# A nanobody against an IS200-like transposase domain

A helical glutamine stood at the centre of this site, offering both its side chain and its backbone for hydrogen bonds. It belonged to the target, a transposase IS200-like domain-containing protein from Chloroflexota, against which a series of nanobody variants was ranked. All structures and binding effects described here were predicted by computation, and none was measured.

Target sequence: MARRNISFLPNQYYHVYNRGANRADIFRNDKDYVFLLKQVKEHLEEYAITVIAYCLMSNHYHFLLRQNAEAKINDFMQKVFFIYSSSFNTIHNRSGTLFEGPFRAIWVDKTEYALHVCRYIHRNPLEAKMVIRPEQWHYSNYQEFIGMRNGTLVDRDFVNQHFASPKAYEDFVMNYVPPEKTQKVLRHYLFLD

Starting nanobody sequence: EVQLVESGGGLVQAGGSLRLSCAASGFLFSDMAIDWYRQAPGKQRVVVASILSDGETLHSNSVKGRFTISRDNAKNTVYLQMNSLKPEDTAVYYCAAIRRRNGQIAKTYWGQGTQVTVSS

Here is the predicted structure of the unmutated complex.
């Protein structure tokens, strides 16, 4: 059940985010990241969700999702993260709430803004100083966007439609500076306002 | 079979130096980016330095000016020269190699890690 007053519509993009309670780590080791990604992958078809972009950070996550059918994104998020939280608590011998609250979601109402959300998501490990190049963080799908990995948690048609080449996306992530007007608008879609 | 073997770790006094080596076998070394990661106890693994196939080097701000990454393609080896070591540099250091080919899947290969301990 979503806590937000947002209606999830078919064929629309949503930037979804959550973080650990008290900003604690929600991933403690490589197996935790892999387990979550497995649960995401196993439930996409059932809930008619497409992953456009993702990044799993140690204490929070970002996804850009497209909902392909009416009213399924809440059920998908609830299913996947219930399984993950239950497993995390069992494996790490802990109890209580893993996440700060319900996931947050923003409707990304223009494809132009969805491209910038992809860039923001893929830059998260750089901004957190975990890596010095985005491809060094294995728990995002940046590598799929630039042709380094053949994972299925990506929409290759979306990537190919909007970026002329892997190099074009790499340049967009590393070197593009949005105009000031665009930067102001983007703060809303990035949970920065 | 792709293999990475780290060496050169150990115990050193603060202010001292160590040189880590990462020897690679079983692949075309000149096409690979090589990274040094470190993981301190209870911390997430982070990148400290990278050297690209064209020789470009990158260093994290925490080690810039103190650590220098280099490669010797003839010996299939990457080095991390660590100077002015501090206790906060204490960690297990791993090398990782990313084989990237256009239109094909890159794979990351990891070494076993080498312990660096810096005493105050």
């Amino acid at each position: 059940m979503a806590r937000r007053n947002i209606s999830f519509l078919p064929n629309q993009y949503y930037h979804v985010y959550n973080r650990g309670a008290n900003r604690a780590d929600i991933f403690r080791n490589d197996k935790d990241y892999v387990f979550l990604l497995k649960q995401v992958k196993e439930h996409l078809e059932e809930y008619a969700i497409t992953v456009i972009a993702y990044c799993l950070m140690s204490n929070h996550y970002h996804f850009l999702l497209r909902q392909n059918a009416e009213a399924k994104i809440n059920d998908f998020m609830q299913k996947v993260f219930f399984i993950y939280s239950s497993s995390f608590n069992t494996i790490h011998n802990r109890s209580g709430t893993l996440f700060e609250g319900p996931f947050r979601a923003i409707w990304v109402d223009k494809t132009e803004y969805a491209l910038h959300v992809c860039r923001y998501i893929h830059r998260n490990p750089l901004e957190a100083k975990m890596v010095i190049r985005p491809e060094q963080w294995h728990y995002s799908n940046y590598q799929e966007f630039i042709g380094m990995r053949n994972g299925t948690l990506v929409d290759r048609d979306f990537v190919n439609q909007h970026f002329a080449s892997p190099k074009a996306y790499e340049d967009f992530v590393m070197n593009y500076v949005p105009p000031e007007k665009t930067q102001k608008v983007l703060r809303h879609y990035l949970f920065l306002d | 079979e792709v293999q990475l073997v780290e060496s050169g770790g150990g115990l050193v006094q603060a202010g001292g130096s160590l040189r880590l080596s990462c020897a690679a076998s079983g692949f075309l070394f000149s096409d690979m980016a090589i990274d040094w990661y470190r993981q301190a106890p209870g911390k997430q693994r982070v990148v400290v330095a990278s050297i690209l196939s064209d020789g470009e080097t990158l260093h994290s701000n925490s080690v810039k000016g103190r650590f220098t990454i280099s490669r010797d393609n003839a010996k299939n080896t990457v080095y991390l020269q660590m100077n002015s070591l501090k206790p906060e540099d204490t960690a297990v250091y791993y090398c990782a190699a990313i084989r990237r080919r256009n239109g094909q899947i890159a794979k990351t290969y990891w070494g076993q890690g080498t312990q660096v301990t810096v005493s105050s």

Numbering ran sequentially along each chain, without an antibody scheme. The glutamine was target Q136, and the binder's D35, Y37 and S50 hydrogen-bonded to it. Binder framework residues V46 and V47 lay along target M130 to I132, while CDR3 covered target H138 and the loop from M148 to N150. Each candidate was compared with the baseline, the best design up to that point.

## CDR3 and the target's M148 loop

The edit A to F at position 106, in CDR3, lowered predicted affinity. Binder A106 had rested against target M148, and their backbones had shared a hydrogen bond. With phenylalanine the complex could not be modelled reliably, perhaps because a large ring did not fit where the main chains ran so close. Alanine stayed.

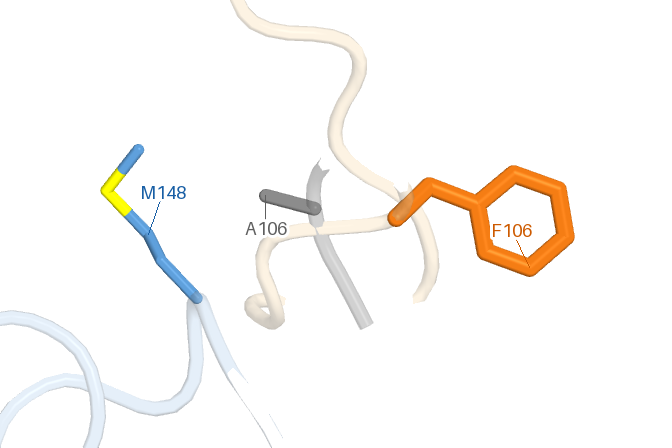
A to F at position 106 beside target M148, with the old side chain in gray, the new one in orange and the target in blue. Dashes in these pictures mark polar contacts in a single prediction; the text follows the consensus of the predictions, so the two can differ.

With G to Y at position 103, also in CDR3, the candidate came out ahead in the prediction. Glycine had made no lasting contact, whereas tyrosine lay against target I146, P166, K167 and E170 and hydrogen-bonded to E170. Binder I105 also gained a backbone hydrogen bond to target G147. Covering this helical patch apparently outweighed the loss of the binder's R45 salt bridge to D30, its A106 packing against M148 and its T108 hydrogen bond to H138. Y103 entered the baseline.

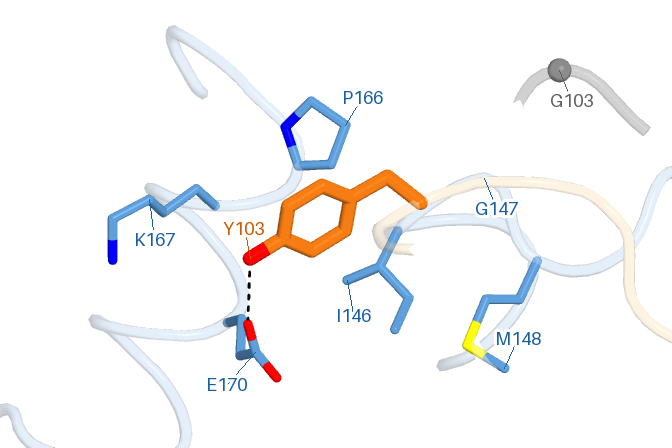
G to Y at position 103, with target I146, P166, K167 and E170.

## Around Q136 and along CDR3

Predicted affinity was far lower after D to H at position 35, in CDR1. The aspartate had hydrogen-bonded to target Q136, and the histidine candidate had no dependable placement. A compact carboxylate is a good acceptor for a glutamine amide, and the bulkier ring probably could not reproduce that geometry.

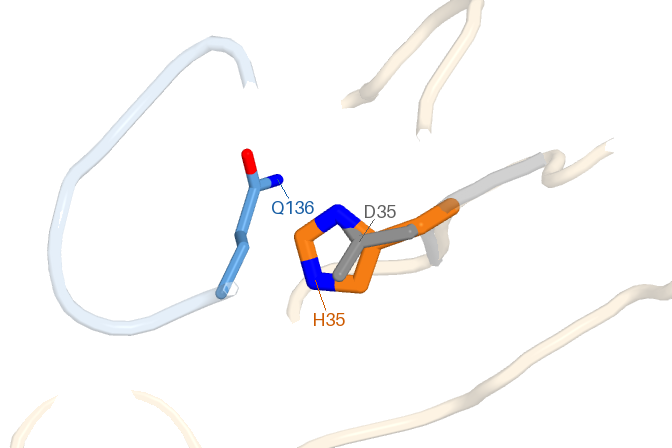
D to H at position 35, beside target Q136.

The candidate with Q to L at position 104, in CDR3, was far inferior by the score. Binder Q104 had only grazed target G147 and M148, yet leucine left the binding mode uncertain. Such light contacts did not explain so large a loss.

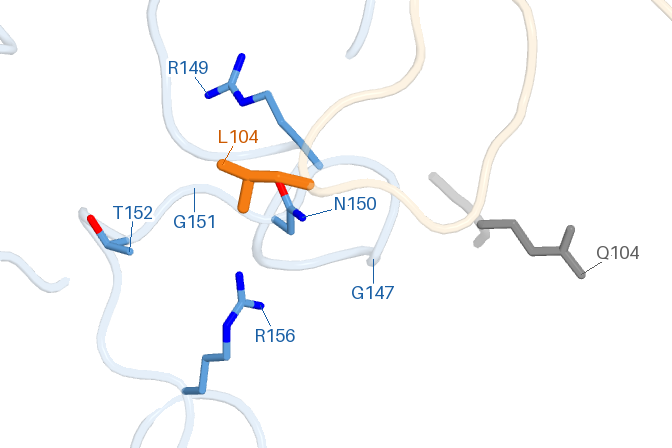
Q to L at position 104, near target G147, R149 and N150.

In CDR2, S to L at position 50 came out far behind in the prediction. The serine had hydrogen-bonded to target Q136, and no trustworthy complex emerged with leucine. Its side chain could not make that bond and may also have crowded the glutamine.

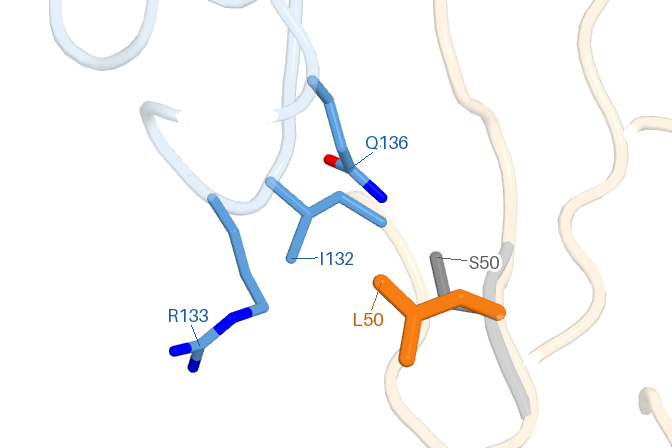
S to L at position 50, with target I132, R133 and Q136.

## The flanks of the site

The edit Y to F at position 103 gave lower predicted affinity. Phenylalanine still covered target I146, P166, K167 and E170, but lacked the hydroxyl that had bonded to E170. The backbone bond from binder I105 to target G147 also disappeared, although binder T108 gained packing against H138. The comparison suggested that the hydroxyl added something beyond the ring, and tyrosine was kept.

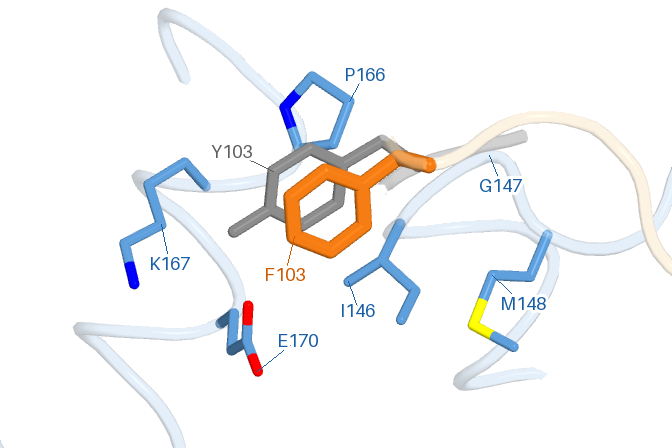
Y to F at position 103, among target I146, P166, K167 and E170.

A candidate carrying L to Y at position 58, in CDR2, fell far behind in the prediction. Leucine had nestled against target I132 and R133, while the tyrosine candidate could not be positioned with confidence. That surface plausibly suited a modest aliphatic group better than a long ring with a polar tip.

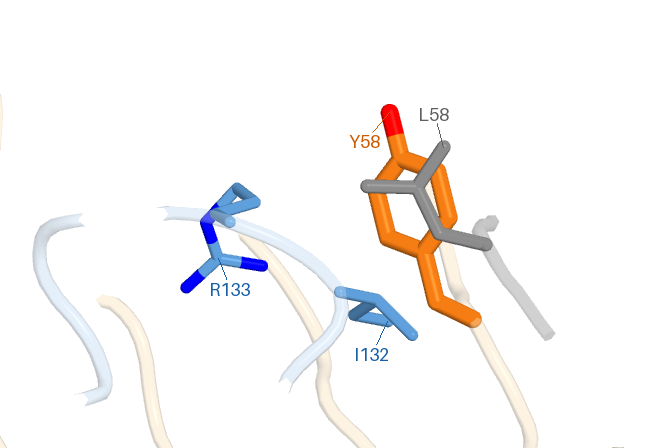
L to Y at position 58, beside target I132 and R133.

Back in CDR3, Q to D at position 104 made predicted affinity much lower. The glutamine's faint contact with target G147 and M148 gave way to an unresolved arrangement of the complex. A short acid had now fared badly as well as leucine, so hydrophobicity alone could not account for both.

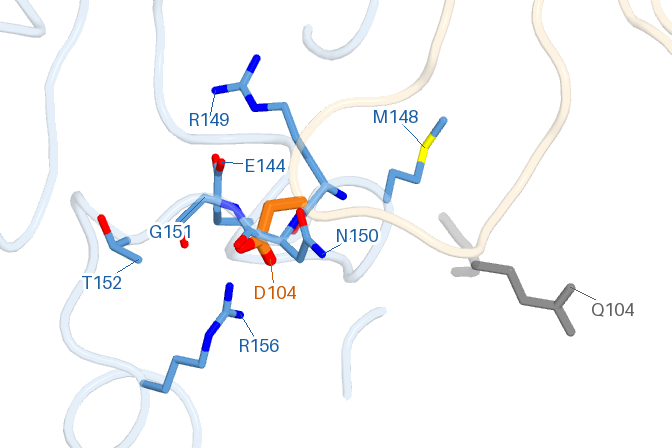
Q to D at position 104, near target E144, M148, R149 and R156.

The edit I to S at position 105 proved far inferior by the score. Isoleucine had leaned on target R149 and N150 and made a backbone hydrogen bond to G147. Serine merely brushed R149 and N150 and lost that bond, while binder Y103 lost its contact with K167 and its hydrogen bond to E170. The larger hydrophobic side chain seemed to brace this whole stretch of CDR3.

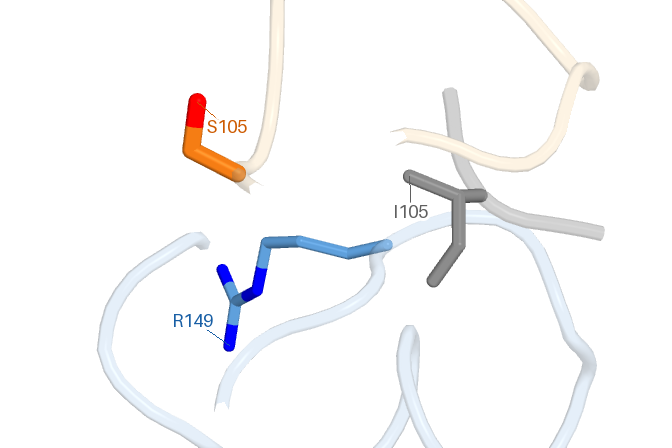
I to S at position 105, beside target R149.

## Target Q136 and H138

With D to T at position 35, the candidate finished far behind in the prediction. No reliable structure showed what replaced the aspartate's hydrogen bond to target Q136. Threonine can form hydrogen bonds too, but it is neutral, branched and shorter in reach, so polarity alone appeared insufficient.

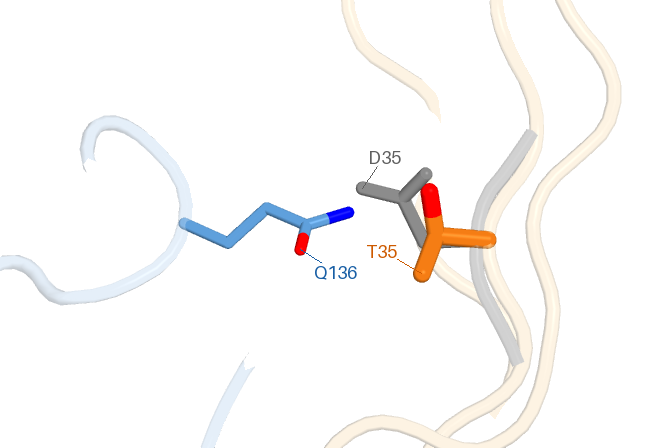
D to T at position 35, with target Q136.

Predicted affinity was also far lower for D to W at position 35. The large indole took the place of the carboxylate that had engaged target Q136, and the binder's placement became doubtful. Together with histidine and threonine, this pointed to a need for aspartate's particular shape and hydrogen bonding.

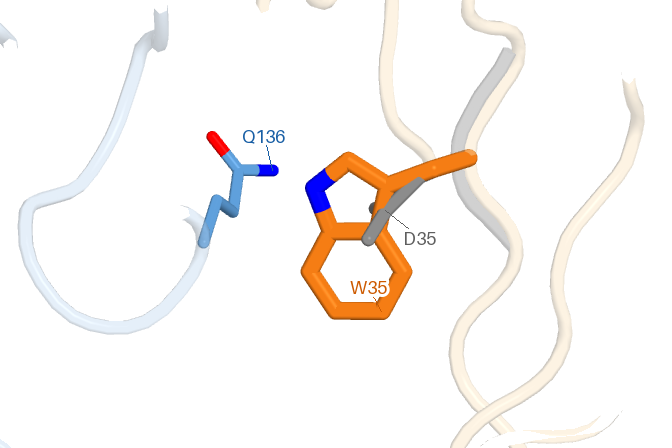
D to W at position 35, next to target Q136.

The candidate with T to E at position 108, in CDR3, was superior by the score. In the baseline, threonine had scarcely reached target H138, whereas glutamate lay against it and formed a hydrogen bond. The salt bridge between binder R45 and target D30 also returned. The longer side chain probably bridged the gap and presented an acceptor to the histidine. E108 was carried forward with Y103.

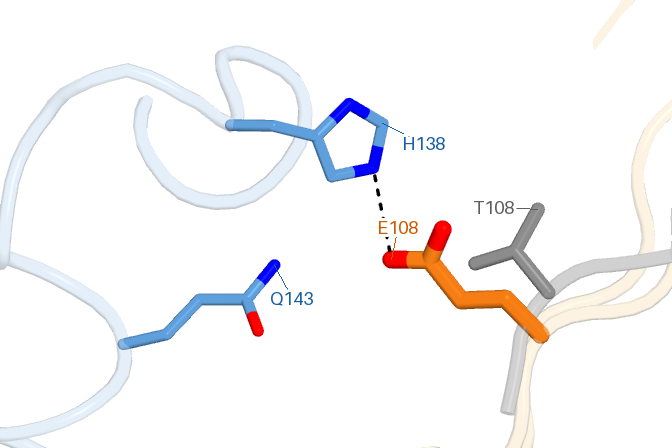
T to E at position 108, with target H138 and Q143.

## CDR3 near target E135 and E170

The edit R to Q at position 100 left predicted affinity far lower. In this baseline, the arginine lay against target E135 and M148 and formed salt bridges with E135 and E170, despite the like charge of target R133 nearby. Neutral glutamine could not form salt bridges, which may be why its candidate gave no convincing complex.

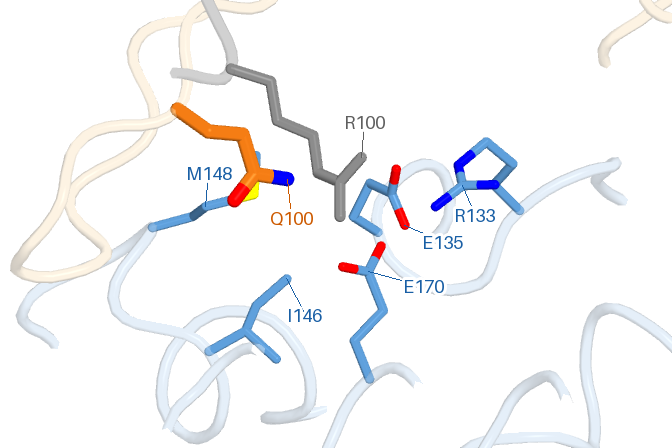
R to Q at position 100, with target R133, E135, M148 and E170.

A charge reversal, R to E at position 100, came out far behind in the prediction. Glutamate held none of arginine's contacts steadily, the binder shifted, and its Y103 lost packing against target I146 and E170. Repulsion from the target's E135 and E170 was a likely cause.

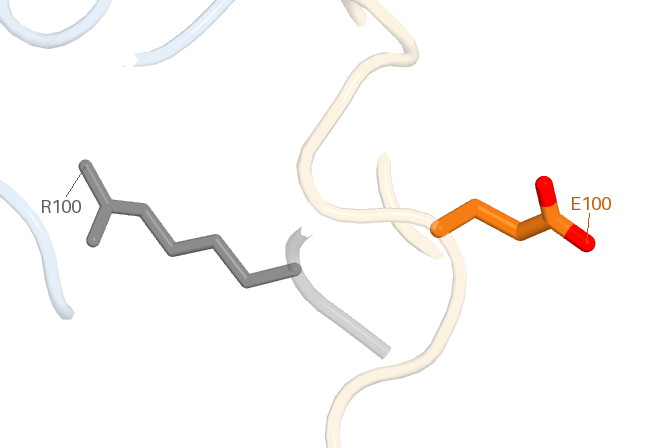
R to E at position 100, with no target residue close enough to be drawn.

The candidate bearing R to Y at position 100 was greatly inferior by the score. Its orientation on the target was uncertain. Tyrosine offered bulk that might have met target M148 as arginine had, but no charge for the acids. All the replacements at this position were consistent with a need for positive charge.

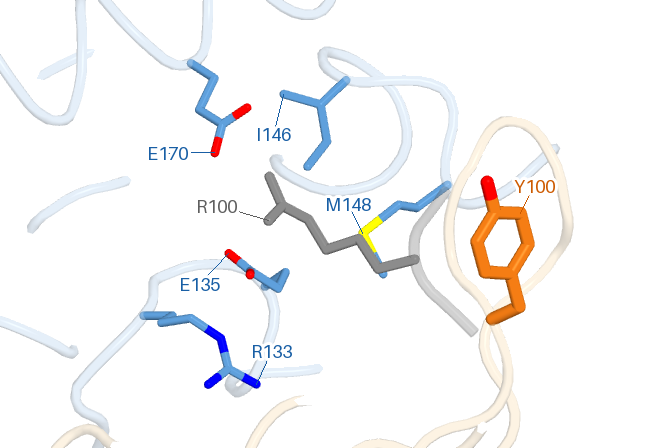
R to Y at position 100, near target R133, E135, M148 and E170.

After Q to Y at position 104, predicted affinity was much lower. No secure binding mode was found, and glutamine's glancing contact with target G147 and M148 again offered little explanation. Since aliphatic, acidic and aromatic replacements all did poorly, Q104 may have supported the shape of CDR3 itself.

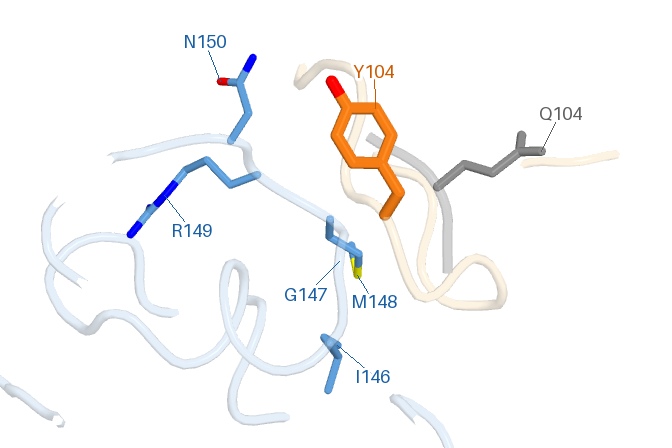
Q to Y at position 104, alongside target I146 to N150.

The edit Y to I at position 103 put its candidate far behind in the prediction. Tyrosine had spanned target I146, P166, K167 and E170, but isoleucine yielded no model firm enough to read contacts from. Because phenylalanine had cost less, the patch appeared to prefer a flat ring to a branched hydrophobic group.

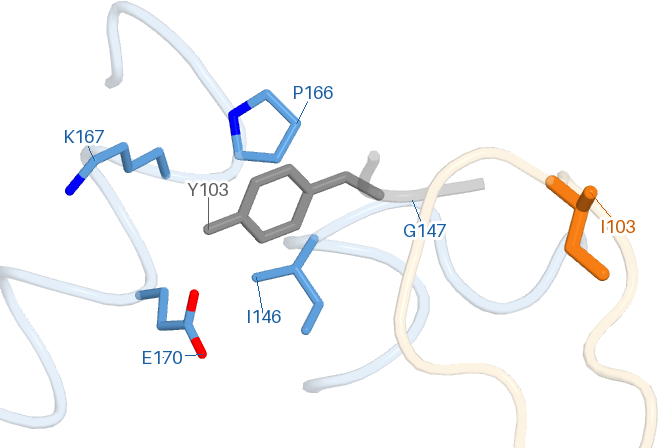
Y to I at position 103, with target I146, P166, K167 and E170.

## The CDR1 edge

Predicted affinity was higher with A to D at position 33, in CDR1. Neither residue touched the target consistently. Elsewhere, binder Q44 gained packing against target W137 while losing its contact with S58 and its hydrogen bond to the F27 backbone. Binder E108 stopped packing against target H138 but kept its hydrogen bond. These indirect changes did not clearly explain the gain. D33 joined the baseline.

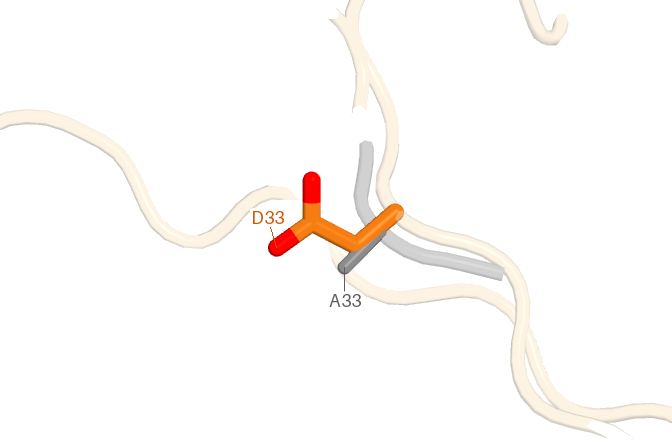
A to D at position 33, with no target residue near enough to be shown.

## The whole interface

The best design combined A to D at position 33, G to Y at position 103 and T to E at position 108. It came out far ahead of the start in the prediction, and its interface was modelled with confidence.

Final nanobody sequence: EVQLVESGGGLVQAGGSLRLSCAASGFLFSDMDIDWYRQAPGKQRVVVASILSDGETLHSNSVKGRFTISRDNAKNTVYLQMNSLKPEDTAVYYCAAIRRRNYQIAKEYWGQGTQVTVSS

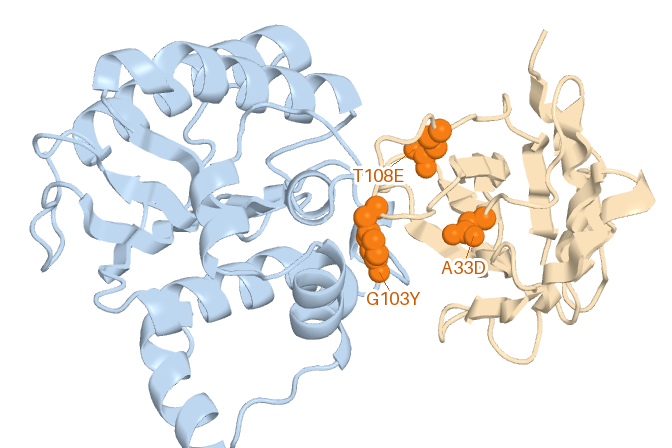
The final complex, with the target in pale blue, the binder in pale orange and the changed side chains D33, Y103 and E108 as orange spheres.

The predictions favored a polar centre around target Q136, with aspartate at binder position 35 and a small hydroxyl side chain at 50. Beside it, leucine at 58 suited target I132 and R133. The binder's framework added a hydrogen bond from Y37 to the Q136 backbone, a salt bridge from R45 to D30, and packing by Q44, V46 and V47, although these positions were never varied.

In CDR3, the predictions favored arginine at 100 near target E135, tyrosine at 103 to cover the helical patch and bond to E170, and glutamate at 108 to reach H138. Isoleucine at 105 and a small alanine at 106 went with backbone bonds to the target's G147 and M148. Glutamine at 104 and aspartate at 33 were also preferred, for reasons the contacts left open. By the same predictions, the things to avoid were extra bulk at 50, 58 or 106, replacement of D35 or Q104, loss of the charge at 100, loss of the ring or hydroxyl at 103, and a small polar residue at 105.